Scientist: The target is an ArnR1-like winged helix-turn-helix domain-containing protein, or possibly one domain of it: MFKKKKIREAFDEIFKSGNEKKIKEMLEDYPWLLEEVSHEMNEVMVEEQQIIAALGVMEDELGGPTPIKDIILSLKVDFDIEKPEEEVVSTLQNLAKLDLVQKNTDGWSLTEEGGRICDDYLNNALEDFEV

The starting binder is a nanobody, numbered sequentially along its chain: QVQLQESGGGLVQAGGSLRLSCAASGSISDIDFMDWDRQAPGKQRELVATITRRGSTDYADSVKGRFTISRDNAKNTVYLQMNSLKPEDTAVYYCNARTFSLPYGLRNYWGQGTQVTVSS

Modelled complex:
């Protein structure tokens, strides 16, 4: 049946929205999605945490909001990750929807919750991906 | 942290039945999905069955109609009822608990596995 393709397309939209509750509900309604999407989904989540961490490093160094160029530099220098600006901006916009970052006039900054995620990532992130 | 203990594996003749159990302990309120996977010698691990927190299920085509995953909330235990067993069902069967959260993604907790051997 072609319903699975339509459901997959709907999931991709919900996942882009960053709505954890709706993502969980859809995975619970259509558990076959788990096998199809889990690797891709986890890659996106690792990328989001890396961007949060890079932003946190730069906030400490600059003492204020971080321009996109400095976030990209931190990703490369501190995390050995090269990403196009367009992808990093798109990820930051999604993180803003989750109230983990905010856009300021002069750049980006972590919210209080984003700071907690940054600390968790820097302290414990590798353990979460190998089990 | 989630700990998983499988049981119920063994040797069974083709056409027979077997019931696997997976008892979960630790941070079980965080578990969103429980799976049974299997791995036969020389083959890749494959998903056999999934059950969600709300009780939705999914099965691999190779086991549909023969295997049933179920959950006992009082015992924090997930079962795999395996009927009409075939020699190709011979594998180590693993229980897997999965949690999902943003921004952490899917995390997996695996049991140590239980051997199922189906003789012809």
């Amino acid at each position: 049946m072609f319903k699975k393709k339509k459901i997959r397309e709907a999931f991709d939209e919900i996942f882009k929205s960053g709505n954890e509750k709706k993502i969980k509900e859809m995975l619970e309604d259509y558990p076959w999605l788990l096998e199809e999407v889990s690797h891709e989904m986890n890659e996106v989540m690792v990328e989001e945490q890396q961007i949060i961490a890079a932003l946190g490093v730069m906030e400490d160094e600059l003492g204020g909001p971080t321009p996109i160029k400095d976030i990209i530099l931190s990703l490369k220098v501190d995390f050995d990750i090269e990403k196009p600006e367009e992808e990093v901006v798109s990820t930051l916009q999604n993180l803003a929807k989750l109230d983990l970052v905010q856009k300021n006039t002069d750049g980006w900054s972590l919210t209080e919750e984003g700071g907690r995620i940054c600390d968790d990532y820097l302290n414990n992130a590798l353990e979460d991906f190998e089990v | 942290q989630v700990q998983l203990q499988e049981s119920g594996g063994g040797l069974v003749q083709a056409g027979g039945s077997l019931r696997l159990s997976c008892a979960a302990s630790g941070s079980i309120s965080d578990i969103d999905f429980m799976d049974w996977d299997r791995q036969a010698p020389g083959k890749q691990r494959e998903l056999v069955a999934t059950i969600t927190r709300r009780g939705s299920t999914d099965y691999a085509d190779s086991v549909k109609g023969r295997f049933t995953i179920s959950r006992d909330n009082a015992k924090n235990t997930v079962y795999l009822q395996m009927n009409s067993l075939k020699p190709e069902d011979t594998a180590v069967y693993y229980c897997n608990a999965r949690t999902f959260s943003l921004p952490y993604g899917l995390r997996n907790y695996w049991g140590q596995g239980t051997q199922v051997t189906v003789s012809s």

Where does it sit?

Colleague: On a largely helical, acidic surface. CDR1 meets target K24, L27 and L34, CDR2 lies around E28 and P31, and CDR3 stretches past M41 toward I117. All structures and binding effects here are model predictions, not experimental findings. Each round is compared with the parent, the best design so far.

Scientist: Round one changes CDR3: L to P at position 102, Y to E at 104 and L to Q at 106. What do the old residues touch?

Colleague: L102 rests on target G18, E20 and M45, Y104 on I117 and D120, and L106 on L34, S38 and M41. The variant scores far below the parent, with no reliable pose. Losing so much hydrophobic surface may be responsible.

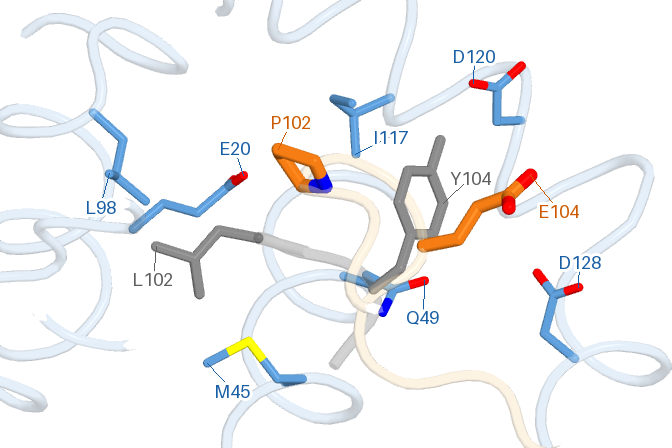
P102 and E104 overlaid on the parent's pose near target E20, M45 and D120, with old side chains gray, new ones orange and target residues blue. Dashes in these pictures mark polar contacts in a single prediction; some don't hold up in repeat predictions, and the text doesn't count them.

Scientist: What about D to A at position 58, L to I at 102 and G to N at 105?

Colleague: In CDR2, D58 lies against target P31 and W32. L102 sits by E20, and G105 grazes N42 and M45. This is a predicted loss. The placement is uncertain, so contacts cannot explain it.

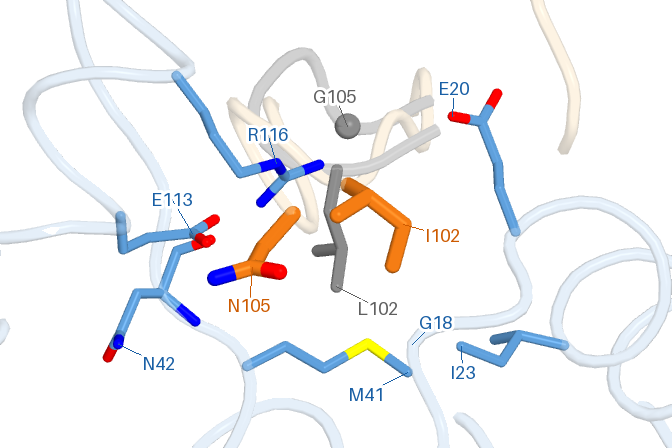
L to I at 102 and G to N at 105, with target E20, M41 and N42.

Scientist: Round three has T to N at position 50, L to D at 106 and N to R at 108.

Colleague: T50 in CDR2 brushes target P31 and L34, L106 covers L34 and M41, and N108 in CDR3 has no stable partner. The predicted effect is strongly negative, and no clear pose emerges. Burying a charge at 106 is one plausible cause.

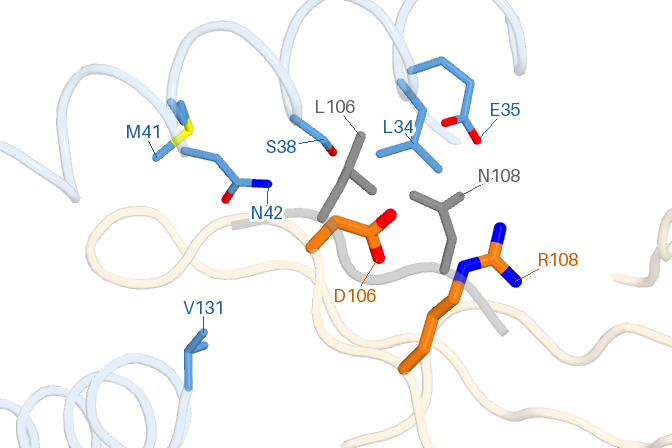
L to D at 106 and N to R at 108, with target L34, E35 and M41.

Scientist: And D to S at position 32 with P to A at 103?

Colleague: D32 in CDR1 forms a salt bridge with target K24. P103 in CDR3 touches I117, and its backbone hydrogen-bonds to Q49. The pair ranks far lower, without a dependable pose. Either the missing charge or a floppier loop could matter.

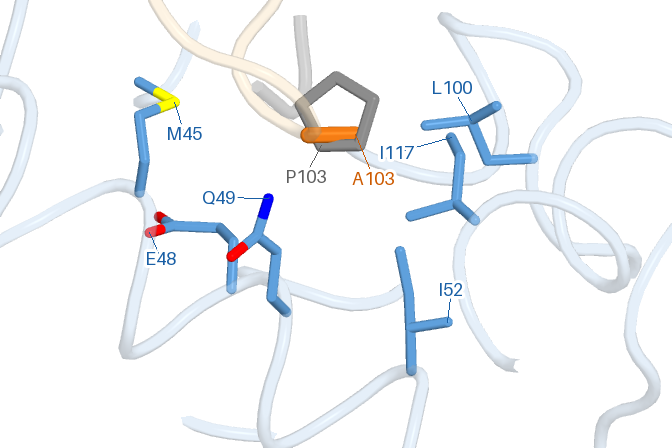
P to A at 103, with target Q49, I52 and I117.

Scientist: Round five is R to L at position 54, F to Y at 100 and G to Y at 105.

Colleague: R54 in CDR2 pairs with target E28 and D29. F100 in CDR3 sits among E20, I23, K24 and M41, while G105 skims N42 and M45. The predicted loss is large and the pose unresolved. Lost salt bridges or crowding at 105 might contribute, but the replacements cannot be separated.

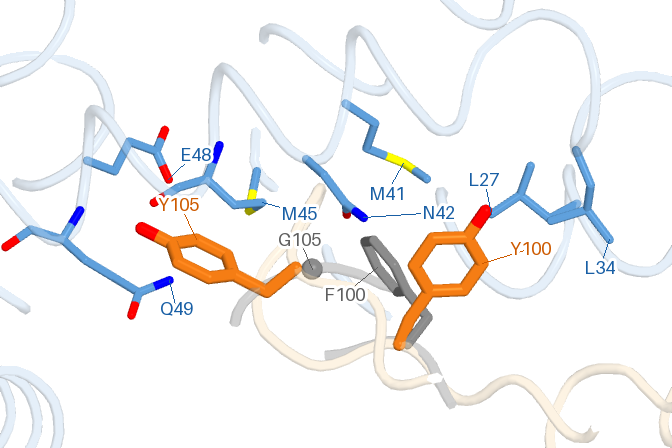
F to Y at 100 and G to Y at 105 on the parent's pose, with target M41, N42 and M45.

Scientist: What does L to T at position 106 do alone?

Colleague: L106 fills the space by target L34, S38 and M41, its backbone bonding to N42. Threonine scores far below it and yields no convincing pose. The patch probably needs a longer nonpolar side chain, consistent with the losing variants carrying Q or D here.

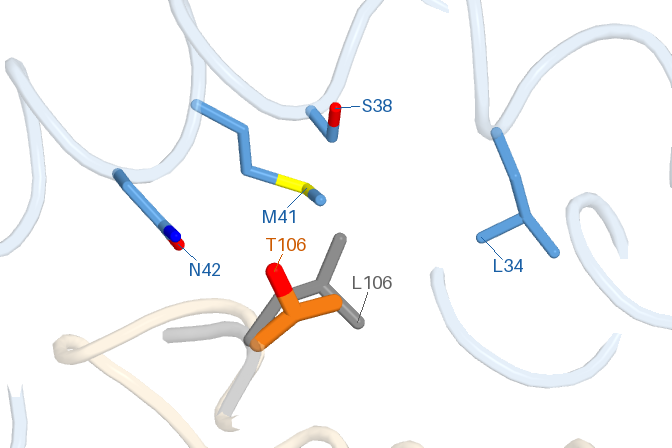
L to T at 106 on the parent's pose, with target L34, S38 and M41.

Scientist: And T to H at position 52?

Colleague: T52 in CDR2 nestles against target E28 and P31. Histidine brings a large predicted loss. There is no trustworthy pose to inspect, but its ring may be too bulky so near the helix.

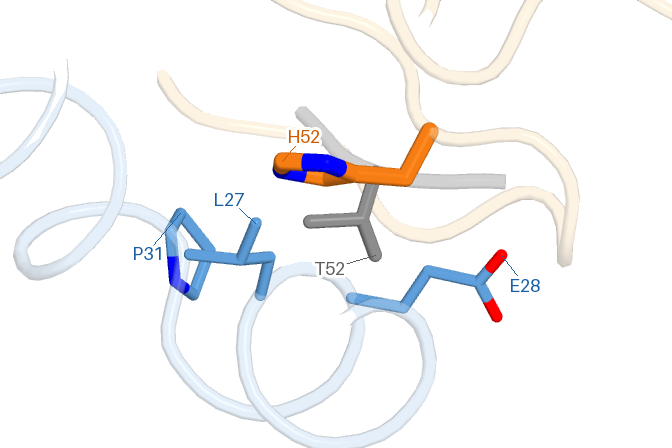
T to H at 52, with target L27, E28 and P31.

Scientist: Round eight pairs L to A at position 102 with N to D at 108.

Colleague: L102 contacts target G18, E20 and M45, while N108 holds nothing steadily. The design ranks much lower, with its placement unsettled. Alanine offers less packing, and extra negative charge may suit this acidic target poorly.

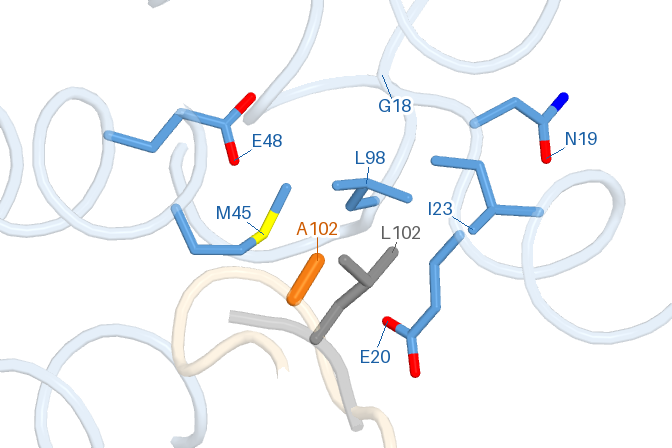
L to A at 102, with target G18, E20 and M45.

Scientist: What about F to Y at position 100 by itself?

Colleague: F100 touches target E20, I23, K24 and M41, with a backbone hydrogen bond to K24. Tyrosine scores above it, making this the new parent. It keeps those contacts and adds target F15. Nearby, binder P103 leaves I117 and gains L95 and Y121, while L102 loses M45 and Y104 loses its bond to D120. The hydroxyl shows no hydrogen bond, so a reseated loop may explain the gain. Round five's loss probably involved its other replacements.

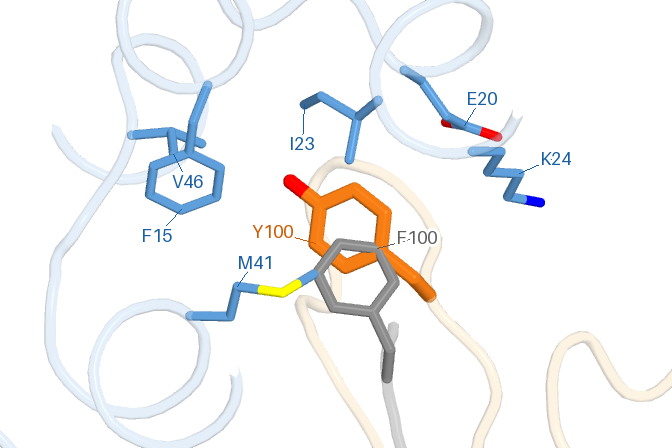
F to Y at 100, with target F15, I23, K24 and M41.

Scientist: Round ten has D to Y at position 58 and P to R at 103.

Colleague: D58 lies on target P31 and W32. P103 now touches I52, L95 and L100, with backbone bonds to Q49 and Y121. The predicted effect is positive, and both replacements carry forward. Y58 keeps the same partners, which plausibly prefer a ring to a carboxylate. R103 hydrogen-bonds to the backbone of target L98 and rests on L100. Binder L102 gains target L98, while Y100 releases F15 and E20. Neither replacement can take sole credit.

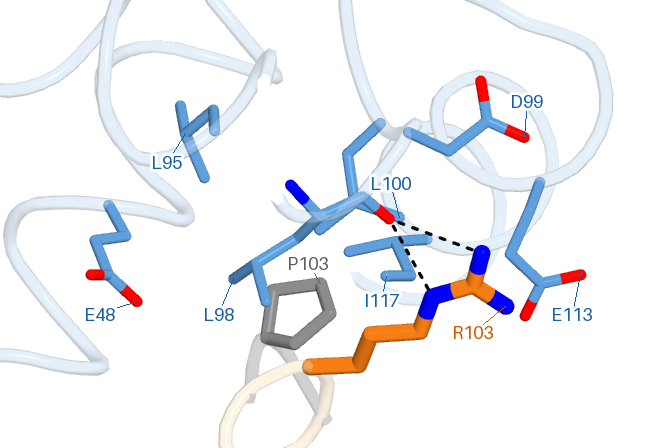
P to R at 103, with target L98, D99 and L100.

Scientist: How about S to V at position 56, T to D at 99 and Y to F at 100?

Colleague: S56 in CDR2 bonds to the backbone of target E28. T99 in CDR3 has no regular contact, and Y100 touches I23, K24 and M41. The variant ranks about level, so the parent stays. V56 leans on target P31, D99 only grazes K24, and F100 reaches F15 but loses K24. Added packing may offset lost hydrogen bonds.

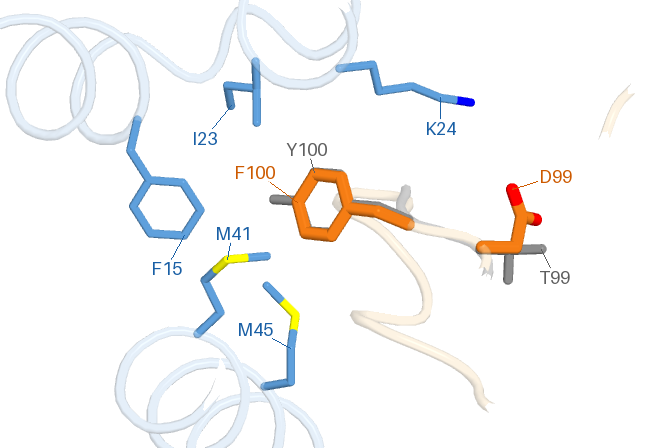
Y to F at 100 and T to D at 99, with target F15, K24 and M41.

Scientist: Round twelve is D to W at position 32.

Colleague: Binder D32 still supplies the salt bridge to target K24. Tryptophan scores far below the parent, and no firm pose appears. Leaving that lysine without its acidic partner may be costly.

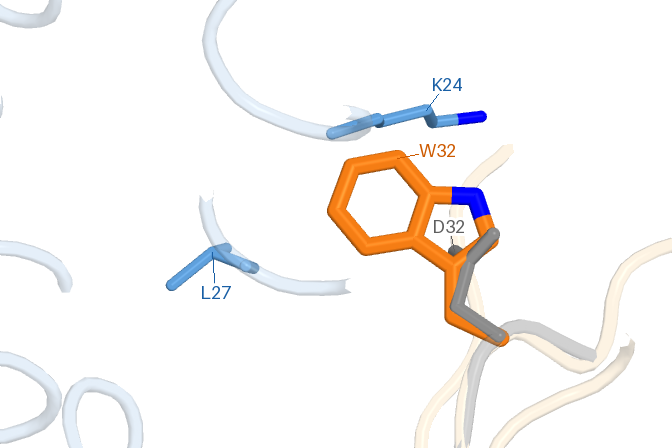
D to W at 32 on the parent's pose, with target K24 and L27.

Scientist: And D to E at position 32 with R to E at 98?

Colleague: D32 pairs with target K24, while R98 in CDR3 touches L34 and pairs with E35. The result is a predicted loss. The binder adopts a different pose, with its E98 bridging to target K22 and its E32 near the like-charged D29. Reversing a charge opposite target E35 may disfavor the original placement.

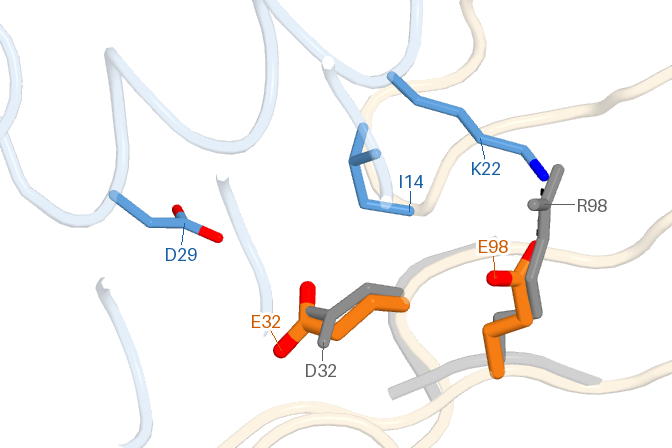
R to E at 98 and D to E at 32, with the old binder laid onto the new pose by target K22 and D29.

Scientist: Round fourteen combines D to W at position 32, R to K at 54 and T to D at 99.

Colleague: D32 pairs with target K24, R54 pairs with E28 and D29, and T99 has no lasting contact. This ranks higher and becomes the parent. Binder W32 spreads over target K24, L27, E28 and L34 and hydrogen-bonds to the K24 backbone. K54 keeps the bridge to D29, and binder D99 now bridges to K24. Since tryptophan alone lost heavily, D99 probably takes over the charge pairing and frees position 32 for packing, though K54 may also contribute.

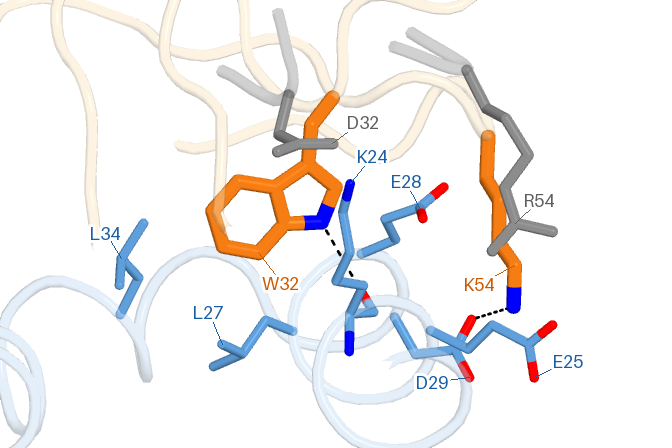
D to W at 32 and R to K at 54, with target K24, L27, E28 and D29.

Scientist: What about W to D at position 32 with R to P at 103?

Colleague: Binder W32 covers target K24, L27, E28 and L34, and R103 holds target L98 and L100. The predicted effect is strongly negative. D32 regains its salt bridge and P103 its earlier contacts, but the tryptophan's broad packing disappears, and binder F33 loses target E28 and P31. That may explain the drop, although the arginine goes too.

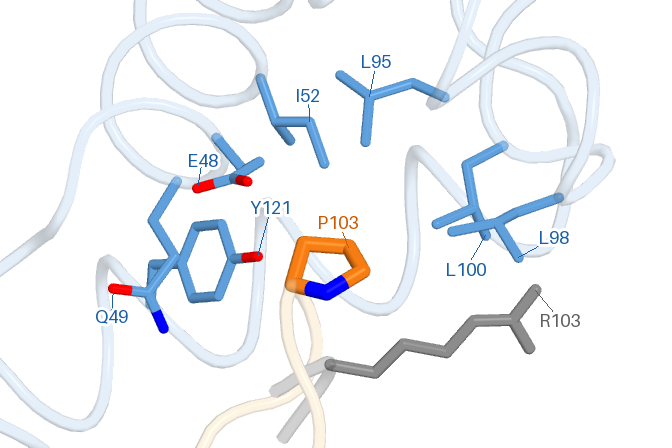
R to P at 103, with target Q49, L95, L100 and Y121.

Scientist: Which design is best overall?

Colleague: The one from round fourteen, carrying W32, K54, Y58, D99, Y100 and R103. It ranks far above the start, with moderate confidence in its predicted interface: QVQLQESGGGLVQAGGSLRLSCAASGSISDIWFMDWDRQAPGKQRELVATITRKGSTYYADSVKGRFTISRDNAKNTVYLQMNSLKPEDTAVYYCNARDYSLRYGLRNYWGQGTQVTVSS

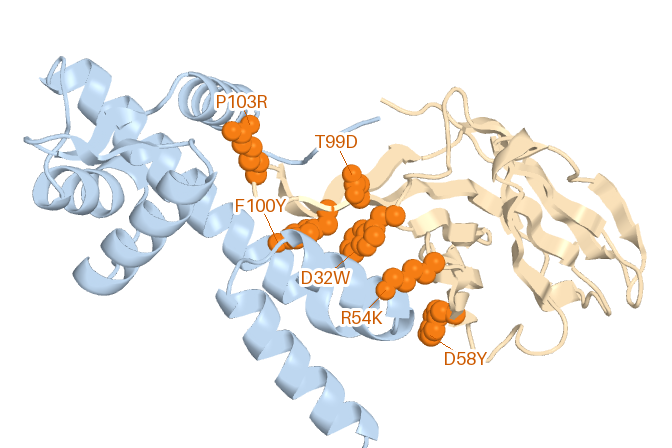
The final complex, with the target pale blue, the binder pale orange and side chains differing from the start as orange spheres.

Scientist: So what does this target want from a binder?

Colleague: The predictions favor hydrophobic cover with matched charges around it. Binder W32 and F33 cover target L27 and L34, Y100 meets I23 and M41, and L106 meets L34 and M41. Position 52 suits a compact threonine. Y58 over target P31 and W32, and R103 by target L98, are favored as a pair. Target K24 appears to want an acidic partner, from binder position 32 or 99, while E28, D29 and E35 are matched by binder R53, K54 and R98.

The predictions argue against a short polar residue at 106, histidine at 52, and tryptophan at 32 without another partner for K24. Replacing L102 or making 98 acidic also looks risky, though that evidence comes only from combined replacements.